# Designing a nanobody against a Fic family protein from Faecalibacterium

This site on a Faecalibacterium Fic family protein poses a mixed chemical problem. Positively charged arginines lie among prolines, small polar residues and nonpolar helical side chains, so a binder must accommodate charge and shape together. The structures and binding effects described here are model predictions, and experiments might show otherwise.

Target sequence: MEPAEPSCDGAQTDLLSYCTVPRIRQEIAAFLGIKTASYAIRQYVLPLVETSKLKMTIPDRPGSPRQTYYKARVFGQSKITACQSYWTGRLFA

Starting nanobody (VHH): QVQLQESGGGLVQAGGSLRLSCAASGSISSIYAMTWYRQAPGKQREWVATMDDDGDPWYASSVEGRFTLSRDNAKNTVYLQMNSLKPEDTAVYYCNLEDLYHDYWGQGTQVTVSS

Co-folded model of the target and the binder:
Amino acid sequence: MEPAEPSCDGAQTDLLSYCTVPRIRQEIAAFLGIKTASYAIRQYVLPLVETSKLKMTIPDRPGSPRQTYYKARVFGQSKITACQSYWTGRLFA
Amino acid sequence: QVQLQESGGGLVQAGGSLRLSCAASGSISSIYAMTWYRQAPGKQREWVATMDDDGDPWYASSVEGRFTLSRDNAKNTVYLQMNSLKPEDTAVYYCNLEDLYHDYWGQGTQVTVSS
């Protein structure tokens, strides 16, 4: 038996962790226990997008049925390609 | 196969109103969104408003409070009521229908707002 996913009092932190992989609106609504996906997105996801804690995969079409939301990378990480910083190590391994 | 028919564009004085319509016909999926975009000369296409698959509207900040999107489910038609029009709203307005796999586009309708 697997323990239930934590739906603890830190709902914002739980939601950010849930979105470490891209999630569609219906998945997020189900995670939050909210029946209407549009409501769940407006109340809980959009504030996190506005503060850059979540990102949209289709930012130019906010209402797209294909839209997903994912956790932004940790602040302070420069915009370099991951292969640039680790590629040289791979070639010598 | 979806066809989109736009109407309602024209010339209007600043402060005036226009209502755009986009009627969808054909083999329309059960899950889709309908969106208005606009493009002014020399500018990139800009998102204006979307009626999502729950039937809830979403607006760009530049038009929120002035434009109202509505839908007639019986006709698969969305309407964009544009009030308090400004010269900056001058553009070709395009209707888009997006389902899970395909995008469909209307031909565009010109909106010109004179100062």

Numbering is sequential along each chain and follows no antibody scheme. The binder's CDR2 initially faces the target's helical residues R25, S38, I41, R42 and L46, while CDR3 meets the target loop from R61 to R66. Each candidate changes the binder and is compared with the reference, the best design so far.

## 1. Positions 50, 52 and 58

The first candidate makes three CDR2 changes: T50->S, D52->W and W58->Y. T50 rests on target G63, D52 pairs with target R25 and hydrogen bonds to S38, and W58 lies against target I41, R42 and L46.

Computed binding goes up, and all three changes enter the reference. W52 spans target R25, S38, I41 and G63, hydrogen bonding to the G63 backbone. Y58 meets target L46 and P62 and bonds to the P62 and G63 backbone, while S50 only grazes G63. Bridging helix and loop plausibly outweighs the lost salt bridge and binder D56's lost contact with target S38, though no change can be credited alone.

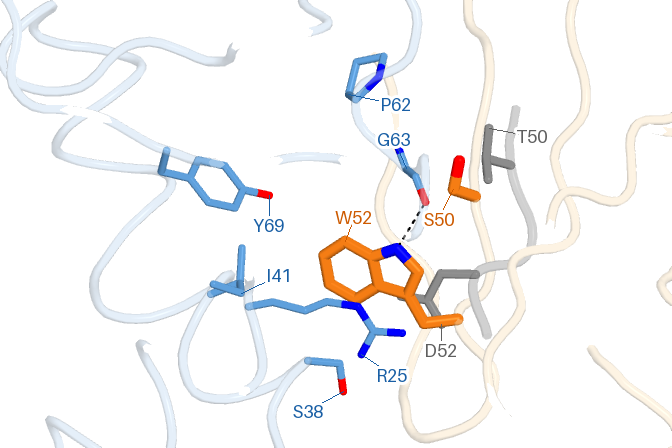
D52->W and T50->S near target R25, S38, I41 and G63, with old side chains gray, new ones orange and target residues blue. These views use one predicted model apiece and draw its polar contacts as dashes; the discussion ignores those that don't recur across predictions.

## 2. Position 31

I31->N replaces a CDR1 isoleucine that only brushes target R25, Q26 and P65.

The predicted effect is positive, and N31 is carried forward. It hydrogen bonds to target Q26, suggesting that a small amide suits this polar edge better than a hydrocarbon.

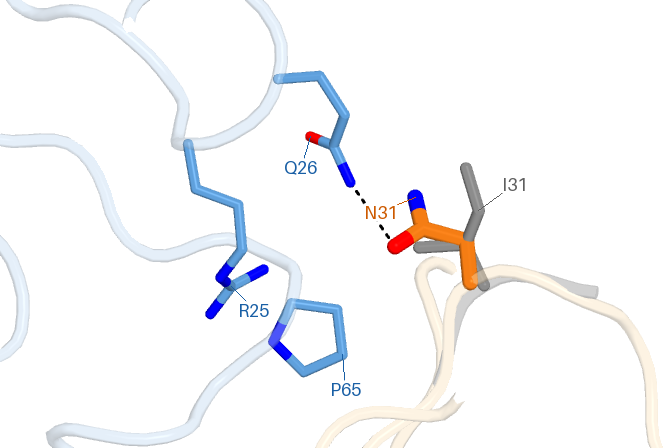
I31->N beside target R25, Q26 and P65.

## 3. Positions 54, 58 and 98

This candidate combines D54->S, Y58->D and E98->D. D54 bonds to the target's A37 backbone, and Y58 now contacts target R42, L46, P62 and G63. In CDR3, E98 forms salt bridges with target R61 and R66, hydrogen bonds to S64 and touches P65.

Predicted binding is much weaker, with no reliable placement of the binder. Losing the ring at 58 or shortening the acid at 98 could each be responsible.

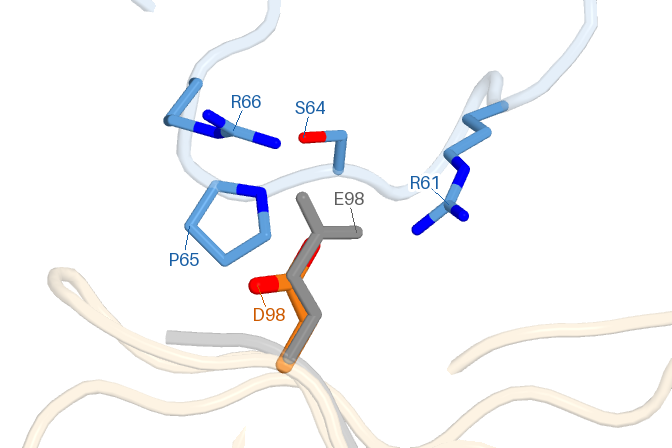
E98->D near target R61, S64 and R66, with the variant laid onto the earlier design's pose.

## 4. Positions 31, 52 and 100

N31->Y, W52->D and L100->M alter the partner of target Q26, the tryptophan between helix and loop, and a CDR3 leucine resting on target P65.

Computed binding goes down sharply, and the binder's position becomes uncertain. Removing the broad indole ring is a plausible cause, although the changes are not separated.

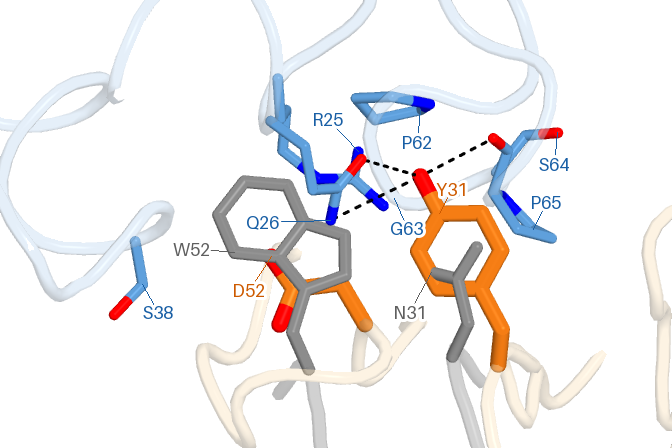
W52->D and N31->Y near target R25, Q26, S38 and G63.

## 5. Position 98

E98->G removes the side chain that engages target R61, S64, P65 and R66.

The predicted effect is strongly negative. G98 makes only glancing contact with target P65. Binder D103 and the D99 backbone pick up target R66, and D54 bonds to target S38, without making up the loss. This lone change suggests that the glutamate anchors CDR3 between the arginines.

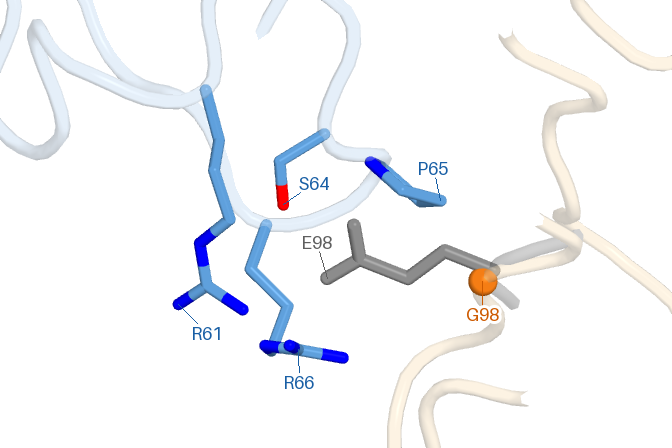
E98->G beside target R61, S64, P65 and R66.

## 6. Positions 56 and 100

D56->R reverses a charge that pairs with target R42, and L100->M replaces the leucine on target P65.

The combination is computed to be unfavorable. R56 lies against target T36 and S38, while M100 contacts target P65 and R66. Binder A33 and D54 lose their contacts with target P65 and A37, respectively. Giving up an acid on this basic surface may be the cost.

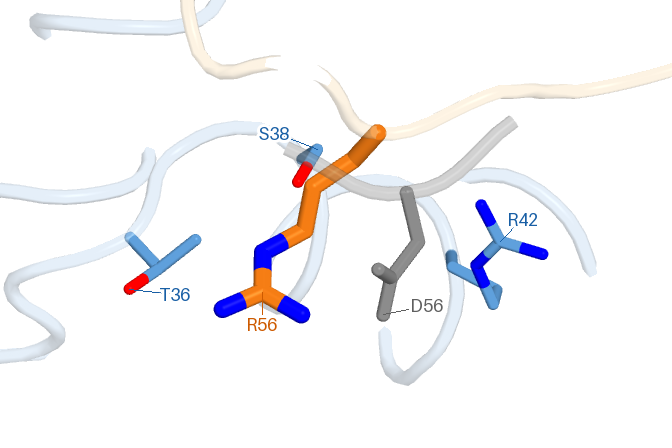
D56->R near target T36, S38 and R42.

## 7. Positions 50 and 54

S50->D puts an acid where serine grazes target G63, and D54->E lengthens the residue bonded to the target's A37 backbone.

Predicted binding is weaker. D50 finds no charged partner, and E54 merely skims target T36, A37 and S38. Despite gains elsewhere, binder Y58 loses its hydrogen bonds to target P62 and G63, which may explain the decline.

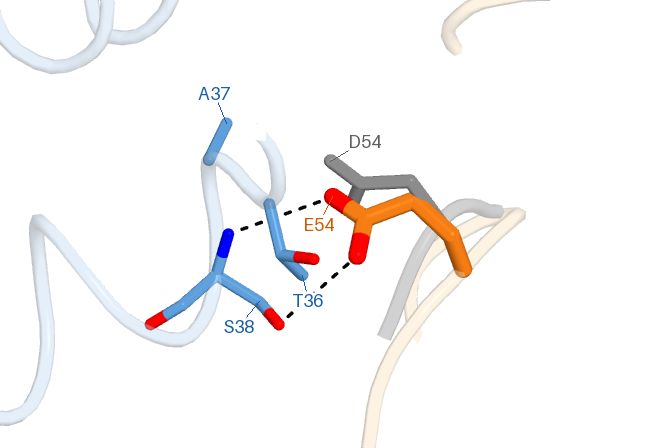
D54->E beside target T36, A37 and S38.

## 8. Position 103

D103->F exchanges a CDR3 aspartate, paired with target R61, for an aromatic ring.

Computed binding goes down. F103 lies against R61, but the salt bridge is gone, as are binder A33's contact with target P65 and D54's with target A37. This arginine appears to prefer a countercharge.

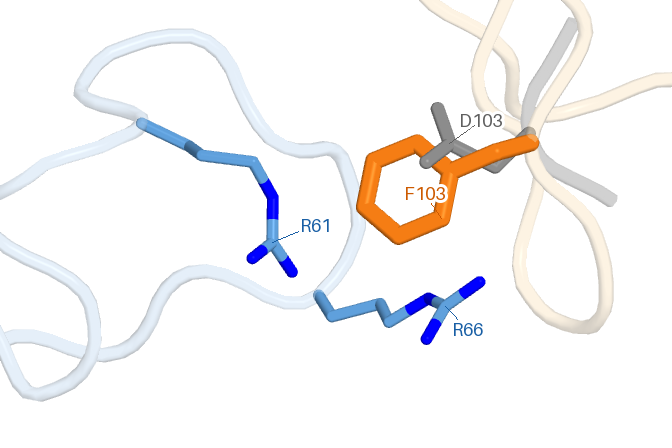
D103->F near target R61 and R66.

## 9. Positions 52 and 55

W52->V shrinks the residue spanning target R25, S38, I41 and G63, while G55->D adds an acid where glycine lightly meets target S38.

The pair is computed to be highly unfavorable, and no dependable complex emerges. Valine probably cannot fill the tryptophan's space, and replacing glycine may also strain the CDR2 turn.

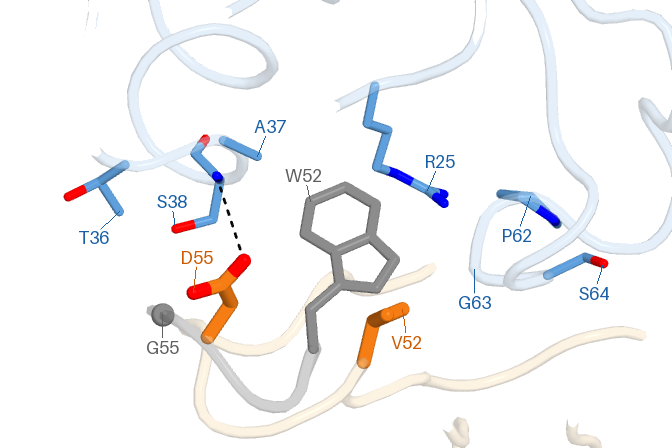
W52->V and G55->D near target R25, S38 and G63.

## 10. Positions 50, 58 and 103

The changes are S50->R, Y58->D and D103->E. S50 sits near target G63, Y58 bonds to the target's P62 and G63 backbone, and D103 pairs with target R61.

Predicted binding is far weaker, leaving the arrangement unresolved. Y58->D recurs from candidate 3, casting suspicion on loss of the tyrosine, but a bulky cation at 50 could also disrupt the fit.

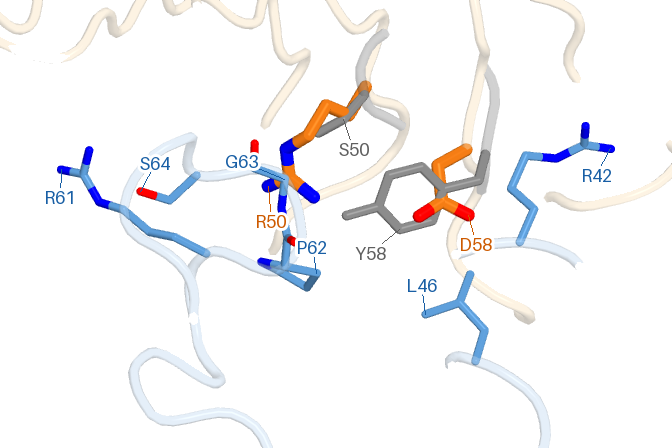
Y58->D and S50->R near target R42, R61, P62 and G63, with the variant laid onto the earlier design's pose.

## 11. Positions 33, 52 and 102

Here A33->G, W52->Y and H102->D come together. A33 touches target P65, W52 bonds to the target's G63 backbone, and H102 has no consistent partner.

The predicted effect is large and negative, and the binder has no well-defined position. Tyrosine may be unable to reproduce the indole's shape and hydrogen bond, though either accompanying change could contribute.

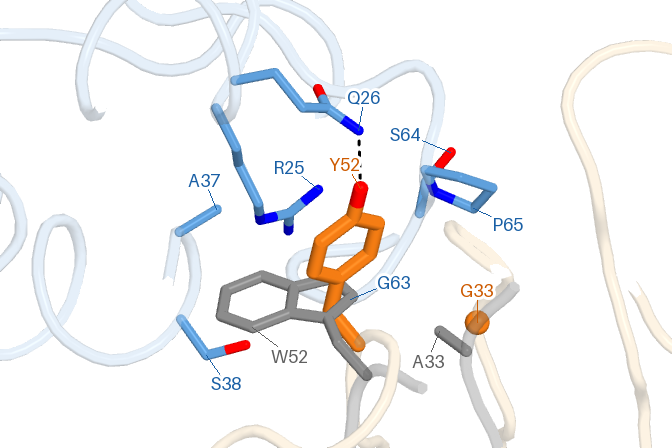
W52->Y and A33->G near target R25, S38, G63 and P65.

## 12. Positions 52 and 98

W52->N and E98->L replace the ring between target S38 and G63 and the acid between target R61 and R66.

Computed binding goes down steeply, and the binder adopts a different pose. N52 retains target R25 and G63, while the L98 backbone bonds to target Q26. The loss of both packing and charge pairing probably releases the original arrangement.

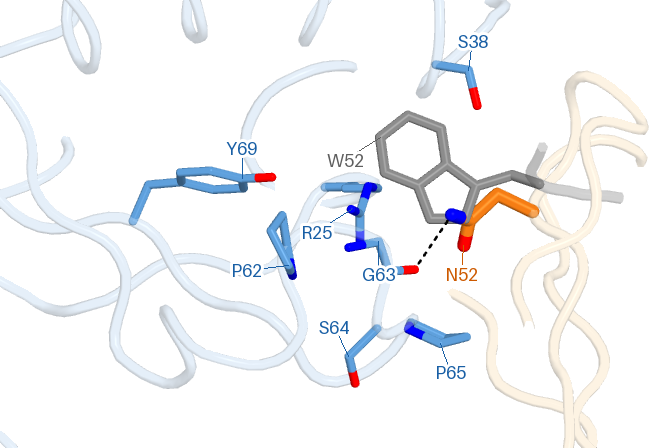
W52->N near target R25, S38 and G63.

## 13. Position 31

N31->D turns the amide bonded to target Q26 into an acid.

Predicted binding is weaker, even though D31 keeps that bond and adds a salt bridge with target R25. The contacts do not explain this result.

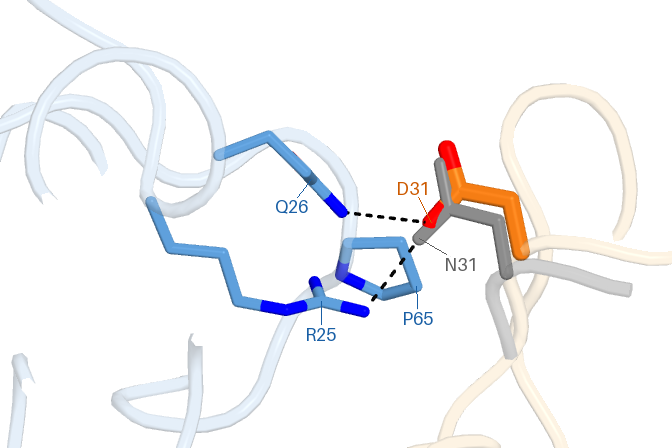
N31->D beside target R25, Q26 and P65.

## 14. Positions 31 and 52

N31->D, at the contact with target Q26, is now paired with W52->F, at the ring bonded to target G63.

The predicted effect is negative. D31 again engages target R25 and Q26. F52 contacts target R25, G63, S64 and P65 but cannot donate a side-chain hydrogen bond, and binder Y58 loses contacts with target P62 and G63. Since N31->D is unfavorable alone, phenylalanine's share is unclear.

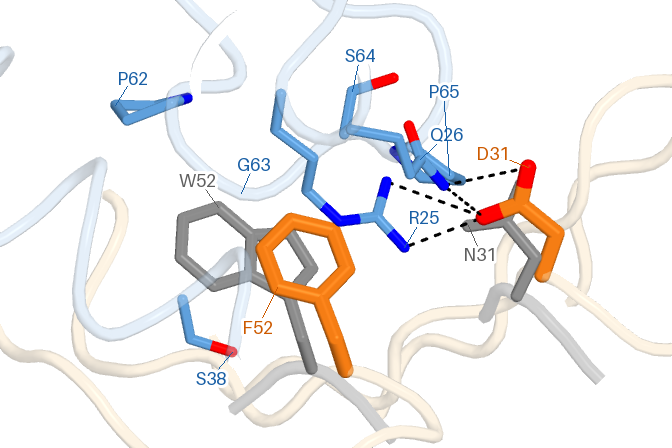
W52->F and N31->D near target R25, Q26, G63 and P65.

## 15. Positions 31 and 52

N31->D is joined instead by W52->D, placing acids at the partner of target Q26 and at the ring covering target R25, S38, I41 and G63.

Predicted binding is much weaker, and no trustworthy pose results. The drop exceeds that of N31->D alone, implicating the loss of tryptophan. The acids might also compete for target R25.

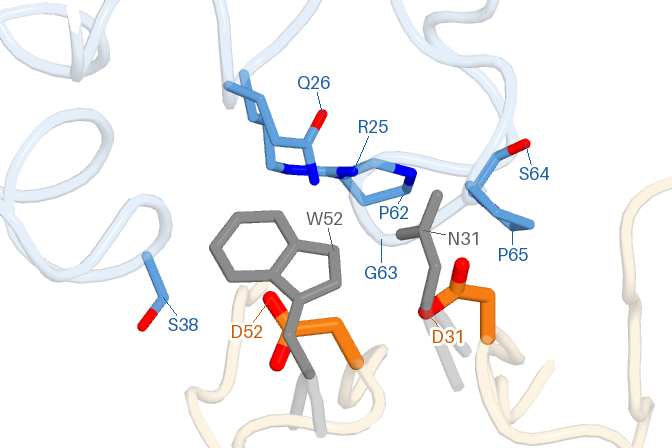
W52->D and N31->D near target R25, Q26, S38 and G63.

## 16. Positions 50 and 54

S50->G removes the serine near target G63, and D54->Y enlarges the residue bonded to the target's A37 backbone.

This pair is computed to be strongly unfavorable. G50 has no lasting contact, and Y54 only brushes target A37 and S38. Binder N31, W52 and Y58 lose interactions with target Q26, G63 and L46, respectively, suggesting a wider disturbance of the fit.

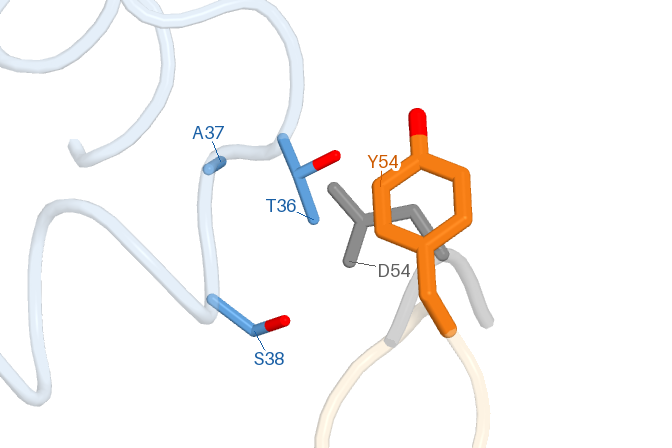
D54->Y beside target T36, A37 and S38.

## 17. Positions 57 and 100

P57->T replaces a CDR2 proline whose backbone bonds to target R42, and L100->F enlarges the residue on target P65.

Computed binding goes up, and both changes join the reference. F100 covers target P65 and R66, while the T57 backbone bonds to target S38. Binder D56 gains hydrogen bonds to target A37 and S38, although N31 loses its bond to Q26, W52 leaves I41 and D54 releases A37. Broader aromatic packing and a resettled CDR2 could both contribute.

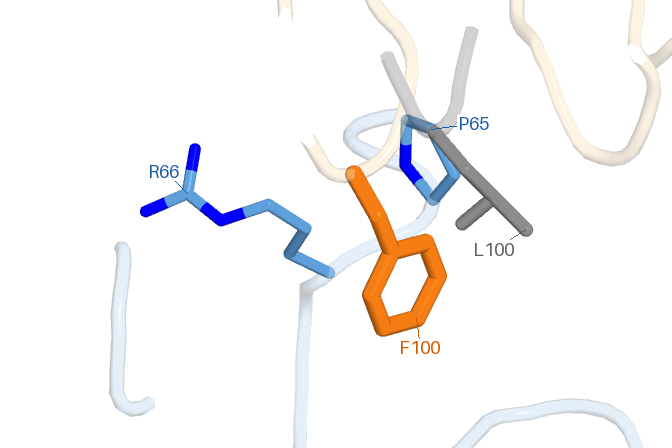
L100->F beside target P65 and R66.

## 18. Position 56

D56->P replaces the aspartate now bonded to target S38 and the A37 backbone.

The predicted effect is negative. P56 touches target S38 and Y39 without hydrogen bonding. Binder N31 and D54 regain their bonds, but T57 loses target S38, Y58 loses target I41, and framework E64 loses its salt bridge with target R42. Proline lacks both a carboxylate and a backbone NH, which probably undoes the local network.

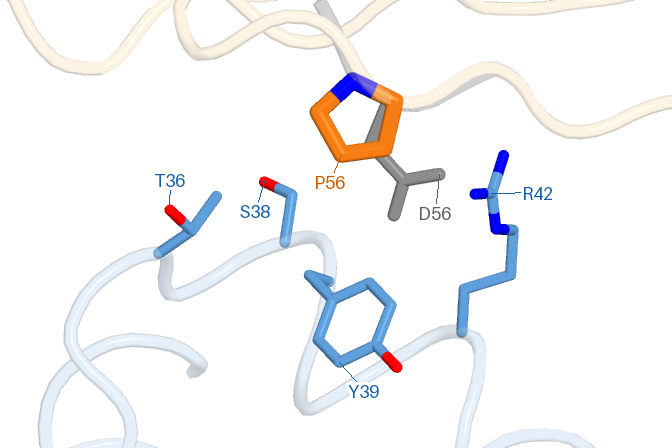
D56->P near target S38, Y39 and R42, with the old binder laid onto the new pose.

## 19. Positions 31, 33 and 100

N31->Q, A33->F and F100->W all add bulk. N31 now grazes target R25, Q26 and P65, A33 rests on P65, and F100 covers P65 and R66.

Predicted binding is far weaker, with no convincing placement of the binder. Crowding around target P65 is a likely explanation, though no single change is isolated.

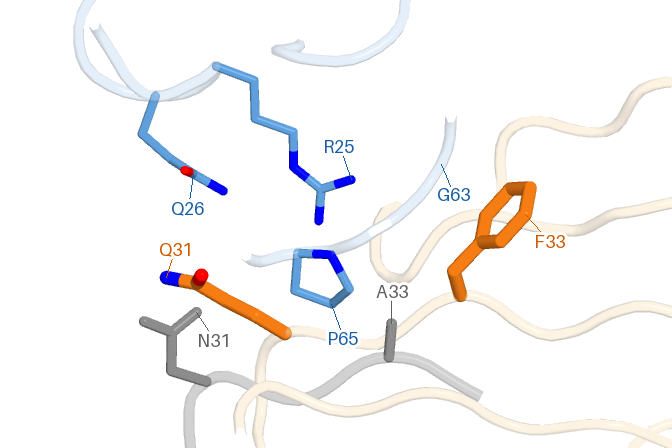
A33->F and N31->Q near target R25, Q26 and P65.

## What the predictions favor

Candidate 17 is the best design, with much stronger predicted binding than the start and a confidently modelled interface. It carries I31->N, T50->S, D52->W, P57->T, W58->Y and L100->F.

Final sequence: QVQLQESGGGLVQAGGSLRLSCAASGSISSNYAMTWYRQAPGKQREWVASMWDDGDTYYASSVEGRFTLSRDNAKNTVYLQMNSLKPEDTAVYYCNLEDFYHDYWGQGTQVTVSS

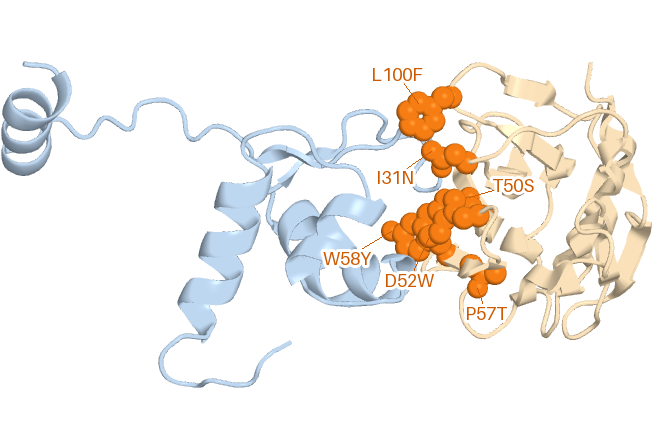
The final complex, with the target pale blue, the binder pale orange and side chains that differ from the start as orange spheres.

The predictions favor aromatic packing supported by precisely placed acids. In the binder, W52 bridges target R25 and S38 to G63, Y58 covers target S38, I41 and P62, and F100 lies on target P65 and R66. Framework W47 adds packing on target P62. The evidence for these rings comes from combined changes, with W52 the best supported.

Single changes support a glutamate at binder position 98 for target R61 and R66, an aspartate at 103 for R61, and an aspartate at 56 for the A37 and S38 surface. A neutral asparagine is preferred at 31, although its bond to target Q26 does not persist. More tentatively, the predictions favor small residues at 33 and 50, aspartate at 54 and threonine at 57.

They disfavor replacing W52, removing the anchoring acids or crowding target P65. Nor does negative charge help everywhere on this arginine-rich site: every candidate that introduces an acid at 31, 50, 52, 55, 58 or 102 has weaker predicted binding.